Biochemist: Which surface of the target does this antibody Fv cover? The target is a DUF6429 domain-containing protein from Pseudomonadota.

Target sequence: MEYDDKLIENAVLALLATFSSDKGNAWKGFDFETMNRLHEHGFISNPVNKSKSIWLTTEGLERGKQIADQLFGVRTACNPDT

Starting design: VH: QVQLQESGPGLVKPSETLSLTCTVSGFSPTTHAVHWVRQAPGKGLEWLGVIFASRKKYYNTPFTSRLTISVDTSKNQFSLKLSSVTAADTAVYYCARPREYALEHWGQGTLVTVSS VL: EIVLTQSPDFQSVTPKEKVTITCRASQSVLSLLHWYQQKPDQSPKLLIKHASTLESGIPSRFSGSGSGTDFTLTINSLEAEDAATYYCQQAMTSIETFGQGTKLEIK

Backbone model:
């Protein structure tokens, strides 16, 4: 089964933002190639290092929370999910 | 300063292969993706494909059999080849670099005319 | 394939009017929709990213809204230099798409 890499990246960014602490610190817990593409697009700090964590950029935290709201947020019938 | 510049032959004969380069500066092909977009005269923007820093590529569905996108990191050059061209492939061709999935930086474009 | 349909295709507008351009996606693109402006003989220019975030250097008379399938670009007091063609683009999937464009001309 093949999946769209950007859809996976969006889900991972949403989860990183959801579980981040201290204004954007999150643990490295996801597929390395996915993390590299998030860094390439400017959403997280460089995951290629010895640290167990990364920082979401300001943009990454904002976009991750926005995506998390759309994927995991509680909605009423007046605001249909996407 | 991020810059992208397309170059190519200007004129290509039908059935031949169109070849373009995009020379970049202000960023590394090893760290950033580049997209290709074209625009036929008087028409809208058409997304062609992308090559990521990982070398992974995605092509728009109509072009999967004819399009090849590549990079030479030692020359800071991206390349596009489109085989078996027709007059429908006459367009301005752009390369662009994304940030946050949005195409923030664009080249000036290069016109390629397919004509006998 | 995600199809983006813009409305209107063309609009002749008077300076200082409010202009609204819509983009409708064939399926949800979340908020991963961007707006570009293209003037004659120029490259496209990013205006708004992620539905509503104004790109640095873009005048505040431009704004964007929407999520899911229905998106709107608004110009709140049109100026003569805003005569251009406007495109929406979805970047949710790895194969991206543009809307067909909306051309604005000054009366």

Structural biologist: It covers a mostly helical face, where charged and polar side chains mix with hydrophobic ones. Every structure and outcome we discuss is a computed prediction, plausible but untested. Numbering is sequential along each chain, with no antibody scheme. Binder residues are marked heavy or light, and all others are the target's.

Biochemist: The first round puts tyrosine in place of heavy Phe52, which rests against target His41. What happens?

Structural biologist: It is expected to help, and becomes the baseline, the best design so far, on which we build. Tyrosine keeps His41, lies against Arg37 and Glu40, and hydrogen-bonds to Arg37. A ring with a polar tip may suit these charged surroundings better.

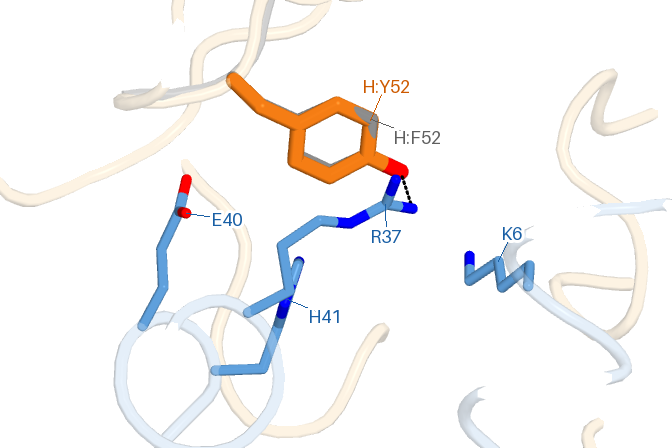
Tyrosine in place of heavy Phe52, with the old side chain gray, the new one orange, and target Lys6, Arg37, Glu40 and His41 blue. Throughout, dashed lines are the polar contacts of just the one model drawn; only those that persist from model to model count as bonds in the text.

Biochemist: What about arginine in place of heavy Lys56, which only grazes Asp5 in this baseline?

Structural biologist: That is expected to hurt, so lysine stays. Arginine forms salt bridges with Glu2 and Asp5, but heavy Tyr52, Ser54 and Pro98 lose interactions with target Arg37, Glu33 and His41, respectively. Those losses may outweigh the gains.

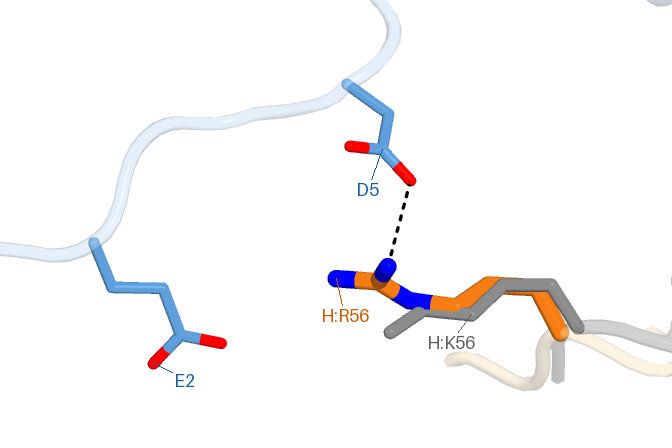
Arginine in place of heavy Lys56, with target Glu2 and Asp5.

Biochemist: Next come asparagine in place of light Ser31, glutamate in place of light His50 and histidine in place of light Thr53. The serine touches Gln66, the original histidine hydrogen-bonds to Arg63, and the threonine skims Glu62 and Arg63.

Structural biologist: Together they are expected to hurt badly, and are dropped. Asparagine hydrogen-bonds to Gln66, but the new histidine hardly reaches Glu62, and glutamate only brushes Phe43 and Arg63, forming no salt bridge. A looser hold on Arg63 may contribute, though no single mutation can be blamed.

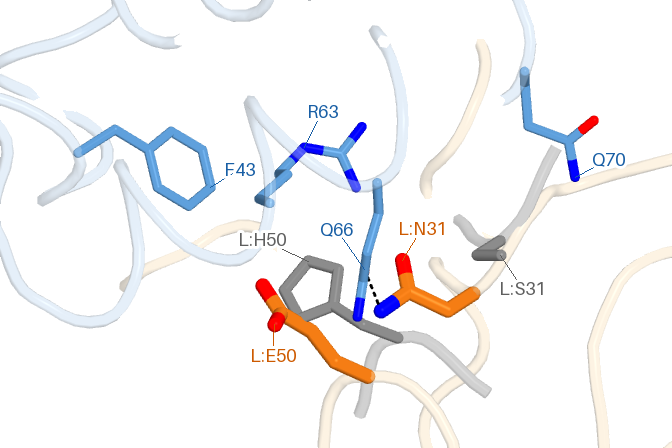
Glutamate in place of light His50 and asparagine in place of light Ser31, with target Phe43, Arg63, Gln66 and Gln70.

Biochemist: Now take lysine in place of heavy Glu100, glutamate in place of light Leu30 and glycine in place of light Ser31. What do the originals touch?

Structural biologist: Heavy Glu100 bonds backbone to backbone with target His41 and lies against Phe43 and Glu59. The leucine covers Gln70 and Leu71, and the serine meets Gln66. The set is expected to hurt greatly, so the baseline stands. No reliable bound arrangement emerges, leaving no new contacts to interpret.

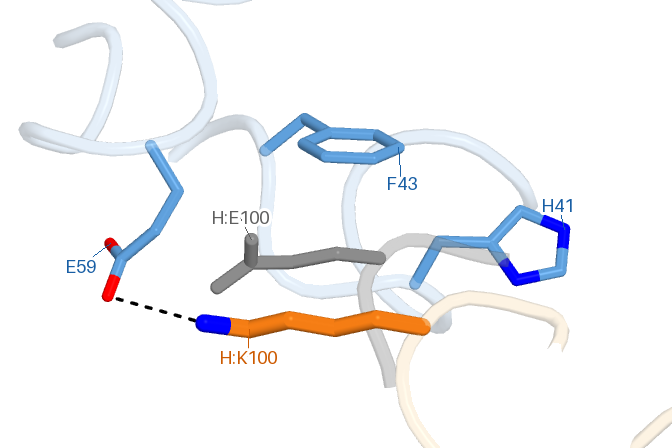
Lysine in place of heavy Glu100, with target His41, Phe43 and Glu59.

Biochemist: And serine in place of heavy Tyr101? The tyrosine sits among target Lys6, His41 and Phe43 and hydrogen-bonds to Glu9.

Structural biologist: Serine is expected to hurt and is set aside. It makes no consistent contact with the target, probably because it is too short to fill the space the ring occupies.

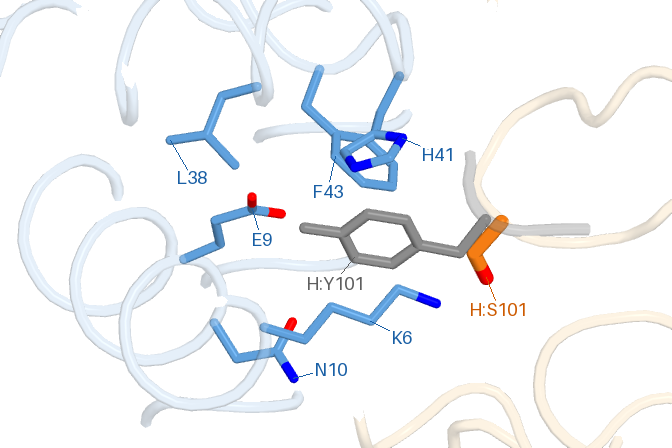
Serine in place of heavy Tyr101, with target Lys6, Glu9, His41 and Phe43.

Biochemist: Light Met92 leans on target Leu7, and its backbone hydrogen-bonds to Asn10. How does tyrosine in its place fare?

Structural biologist: Little change is expected, and methionine remains. Tyrosine still covers Leu7, while the Asn10 bond disappears and light Ser31 gains bonds to target Gln70. Either side chain seems to offer Leu7 enough nonpolar surface.

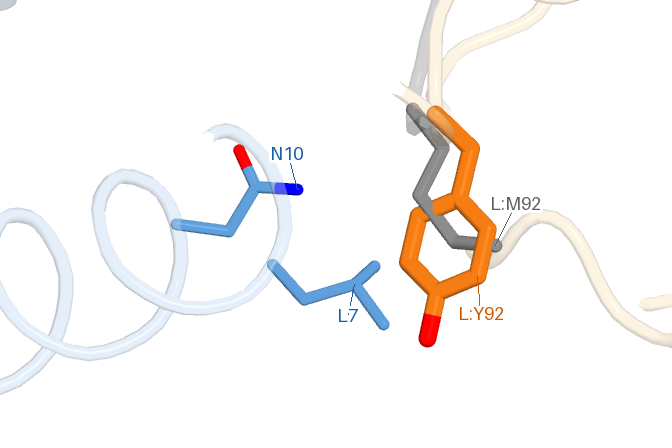
Tyrosine in place of light Met92, with target Leu7 and Asn10.

Biochemist: What of tryptophan in place of heavy Tyr101, the residue meeting target Lys6, Glu9, His41 and Phe43?

Structural biologist: This mutation is expected to help, and it joins the baseline. Tryptophan keeps those partners, including a hydrogen bond to Glu9, and also reaches Asn10, Leu13, Leu38 and Ile67. Its larger ring system likely fills this partly hydrophobic site more completely while still offering a hydrogen-bond donor.

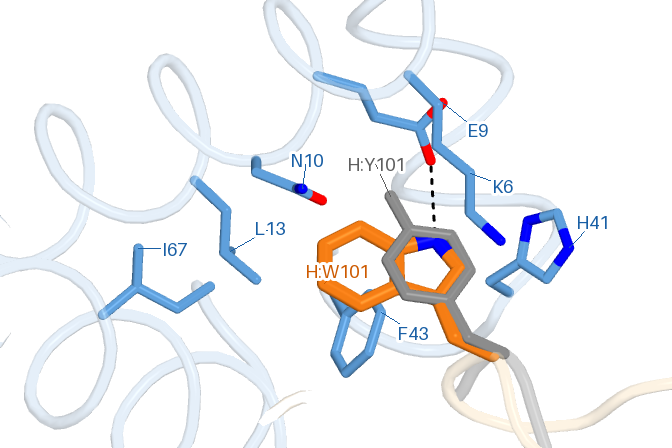
Tryptophan in place of heavy Tyr101, with target Lys6, Glu9, Asn10, Leu13, His41, Phe43 and Ile67.

Biochemist: The next round combines glycine in place of heavy Ala33, threonine in place of heavy Tyr58 and isoleucine in place of light Leu32. The alanine's backbone bonds to Glu40, the tyrosine bonds to Asp5 and Arg37, and the leucine just reaches Asn10 and Ile67.

Structural biologist: The combination is expected to help, and all three carry forward. Glycine keeps the Glu40 bond, threonine has no lasting contact, and isoleucine settles against Asn10. Heavy His32 also engages target Glu40, perhaps because losing the neighbouring methyl group lets the loop approach. This round alone cannot assign the credit.

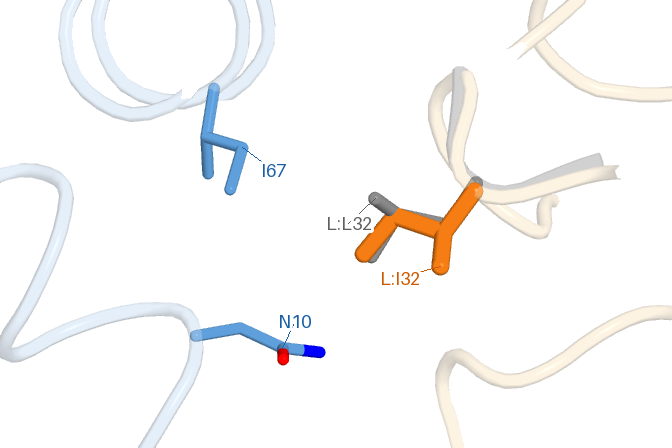
Isoleucine in place of light Leu32, with target Asn10 and Ile67.

Biochemist: How about valine in place of heavy Ala53, whose backbone hydrogen-bonds to Glu40?

Structural biologist: It is expected to be neutral, so alanine stays. Valine preserves the bond and adds contact with Glu40, but extra nonpolar bulk beside a charged residue probably offers little.

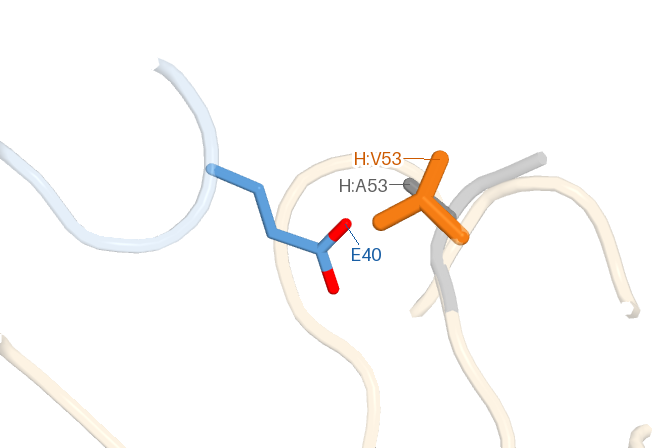
Valine in place of heavy Ala53, with target Glu40.

Biochemist: Light Ser31 now touches target Gln66 and hydrogen-bonds to Gln70 through backbone and side chain. What does threonine in its place do?

Structural biologist: No real difference is expected, and serine is retained. Threonine rests against Gln70 without those bonds, which suggests that they are dispensable or that the new contact compensates.

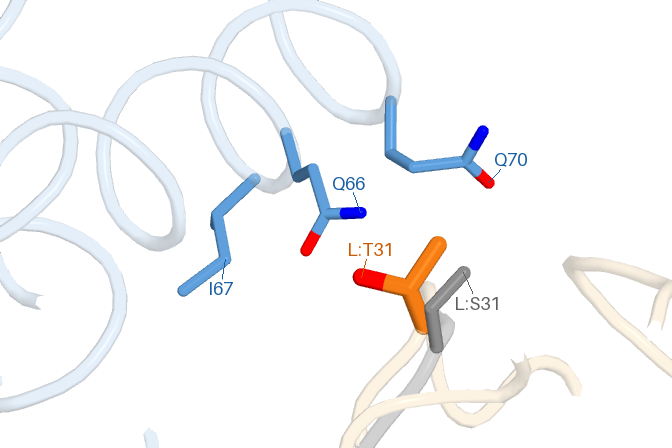
Threonine in place of light Ser31, with target Gln66, Ile67 and Gln70.

Biochemist: Suppose tyrosine returns in place of heavy Thr58, which has no regular partner on the target.

Structural biologist: That is expected neither to help nor to hurt, and threonine stays, even though tyrosine regains its bonds to Asp5 and Arg37. The earlier combined gain therefore probably comes from heavy Gly33, light Ile32 or both.

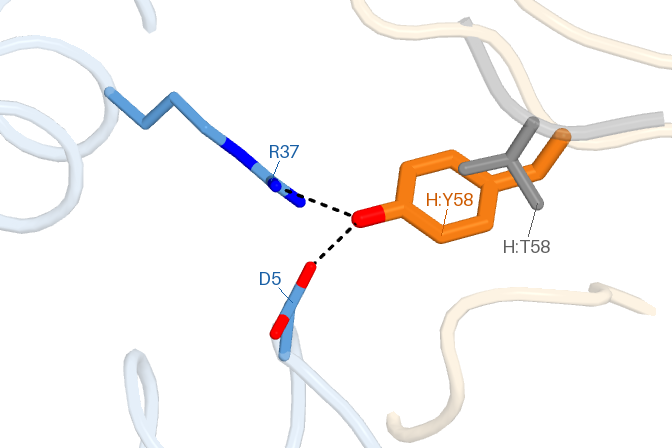
Tyrosine in place of heavy Thr58, with target Asp5 and Arg37.

Biochemist: And tyrosine back in place of heavy Trp101, which contacts target Lys6, Glu9, Asn10, Leu13, His41, Phe43 and Ile67?

Structural biologist: Going back is expected to hurt, so tryptophan remains. Tyrosine still bonds to Glu9 but gives up Asn10, Leu13 and Ile67. That points to broader coverage as tryptophan's likely advantage.

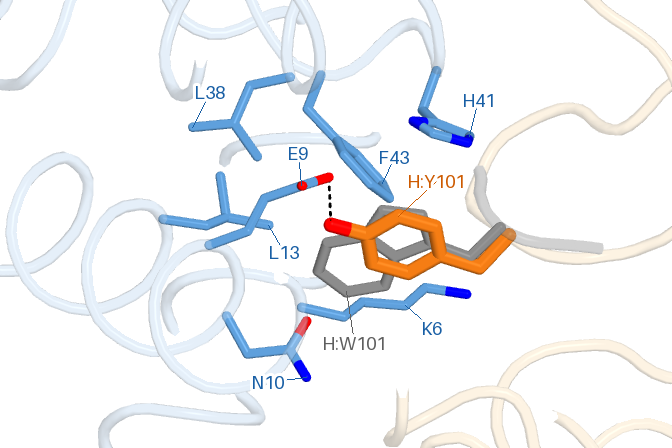
Tyrosine in place of heavy Trp101, with target Lys6, Glu9, Asn10, Leu13, His41 and Phe43.

Biochemist: Consider proline in place of heavy Gly33, methionine in place of heavy Glu100 and histidine in place of light Leu30. The glycine bonds to Glu40, and the leucine meets Gln70 and Leu71. The binder's glutamate contacts His41, Phe43 and Glu59, and now forms a salt bridge with Arg63.

Structural biologist: These are expected to hurt severely, and none is kept. Methionine retains the glutamate's neighbours without the salt bridge, and histidine still covers Gln70 and Leu71, minus a backbone bond. Proline, which has no backbone NH, loses the Glu40 bond, and heavy His32 lets go of that residue too. This disruption is a plausible cause, but it isn't isolated.

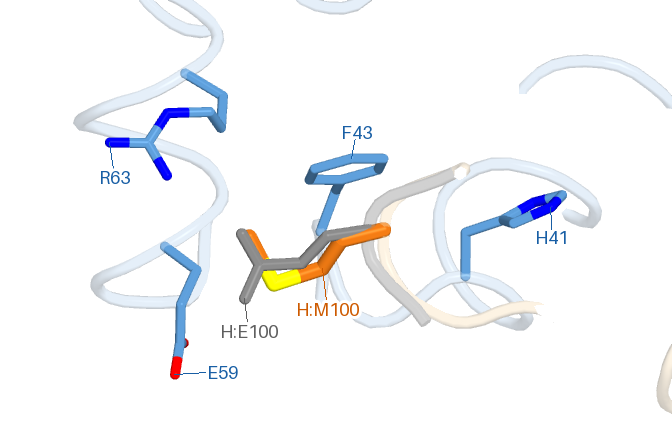
Methionine in place of heavy Glu100, with target His41, Phe43, Glu59 and Arg63.

Biochemist: Then there is proline in place of heavy Trp101, with leucine in place of light Thr53 and aspartate in place of light Glu96. The tryptophan fills its broad site, the threonine bonds to Arg63, and the glutamate forms a salt bridge with Lys6.

Structural biologist: This round is expected to hurt a great deal, leaving the baseline as it is. Proline keeps only Phe43, leucine scarcely meets Arg63, and the shorter aspartate loses Lys6. Removing the large ring probably matters, given the other variants there, but all three may contribute.

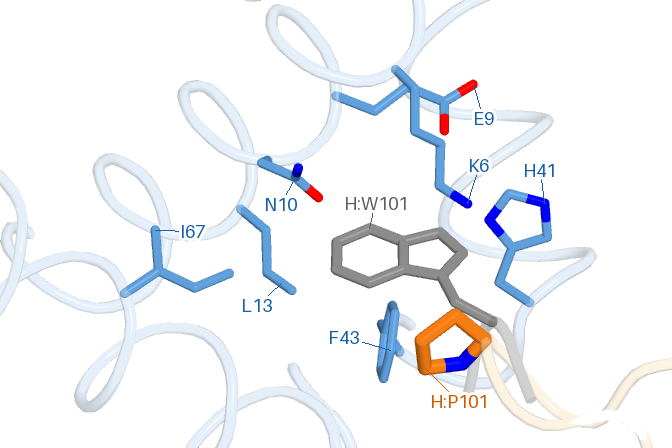
Proline in place of heavy Trp101, with target Lys6, Glu9, Leu13, His41, Phe43 and Ile67.

Biochemist: What follows from glutamine in place of heavy Tyr52, which bonds to target Arg37 and lies against it and His41?

Structural biologist: The design is expected to fare about the same, and tyrosine stays. Glutamine makes only glancing contact with Arg37, while heavy Trp101 gains a backbone bond to target His41. The contacts don't fully explain this tolerance, but neither the ring nor its Arg37 bond seems essential here.

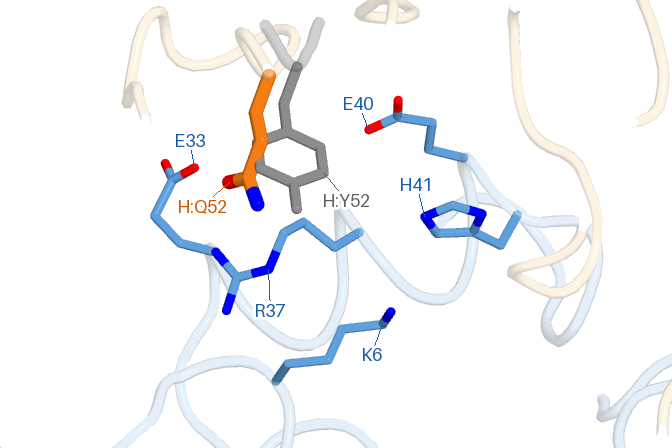
Glutamine in place of heavy Tyr52, with target Glu33, Arg37, Glu40 and His41.

Biochemist: And serine in place of heavy Thr31, at the fringe of target Glu40?

Structural biologist: Essentially no effect is expected, so threonine is kept. Serine brushes Glu40 just as lightly, and the missing methyl group apparently does little at the interface.

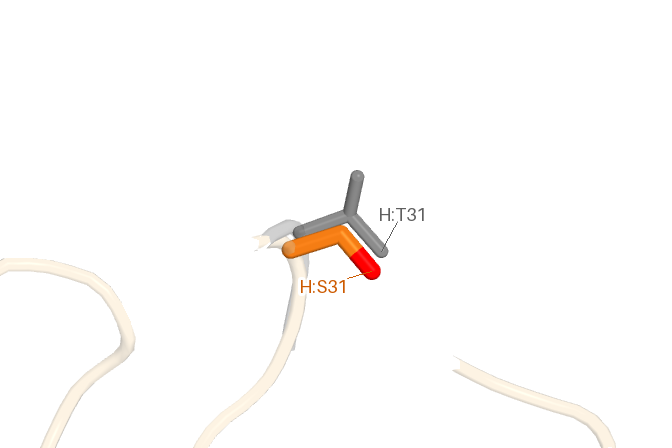
Serine in place of heavy Thr31, with no target residue near enough to draw.

Biochemist: What about glutamate in place of heavy Tyr52, beside target Arg37 and His41?

Structural biologist: It is expected to hurt and is not adopted. Glutamate forms a salt bridge with Arg37, but the His41 contact goes, as does the bond from heavy Ser54 to target Glu33. Since the similarly sized glutamine is tolerated, the likely trouble is negative charge near Glu33 and Glu40.

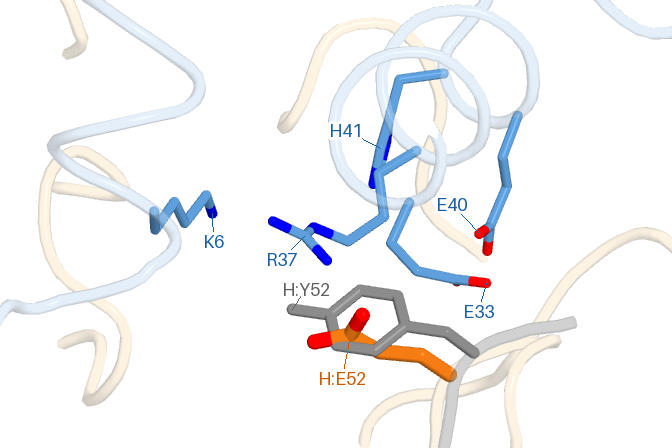
Glutamate in place of heavy Tyr52, with target Glu33, Arg37, Glu40 and His41.

Biochemist: How does glutamine in place of heavy Glu100 do? That glutamate bonds to the backbone of target His41, touches Phe43, pairs with Arg63 and sits near the like-charged Glu59.

Structural biologist: It is expected to make little difference, so glutamate remains. Glutamine keeps the backbone bond and the contacts with Phe43 and Glu59. Losing the charge removes both attraction to Arg63 and repulsion from Glu59, which may cancel out.

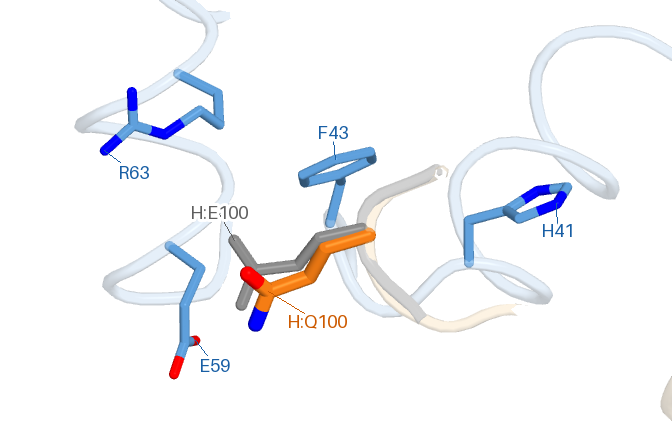
Glutamine in place of heavy Glu100, with target His41, Phe43, Glu59 and Arg63.

Biochemist: Which design ranks best overall?

Structural biologist: It is the one with heavy Gly33, Tyr52, Thr58 and Trp101, plus light Ile32. Together these mutations are expected to help greatly compared with the start.

Final design: VH: QVQLQESGPGLVKPSETLSLTCTVSGFSPTTHGVHWVRQAPGKGLEWLGVIYASRKKTYNTPFTSRLTISVDTSKNQFSLKLSSVTAADTAVYYCARPREWALEHWGQGTLVTVSS VL: EIVLTQSPDFQSVTPKEKVTITCRASQSVLSILHWYQQKPDQSPKLLIKHASTLESGIPSRFSGSGSGTDFTLTINSLEAEDAATYYCQQAMTSIETFGQGTKLEIK

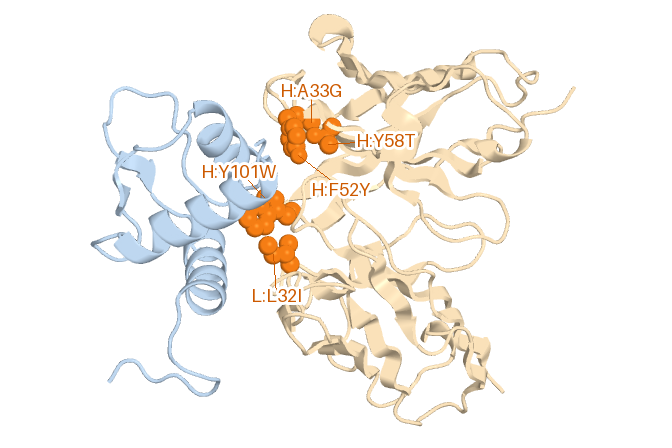
The whole final complex, with the target pale blue, the binder pale orange and side chains that differ from the start as orange spheres.

Biochemist: So what does this target want from a binder?

Structural biologist: Most clearly, the predictions favor a large aromatic at heavy position 101, with tryptophan reaching target Leu13, Phe43 and Ile67 while bonding to Glu9. At heavy 52 they favor an uncharged residue with a polar group, tyrosine or glutamine. They also favor heavy Gly33 by target Glu40 together with light Ile32 by target Asn10, though their separate shares are unknown. Heavy 100 accepts glutamate or glutamine, both keeping the backbone bond to target His41.

Around that centre, the favored design holds target Gln70 and Leu71 with light Leu30, target Arg63 with light His50 and Thr53, and target Lys6 with light Glu96, although these positions are only varied in groups. The predictions argue against shrinking heavy 101, a negative charge at heavy 52 and arginine at heavy 56, and less certainly against proline at heavy 33. An added salt bridge is no assurance of a predicted gain when existing contacts are lost along with it.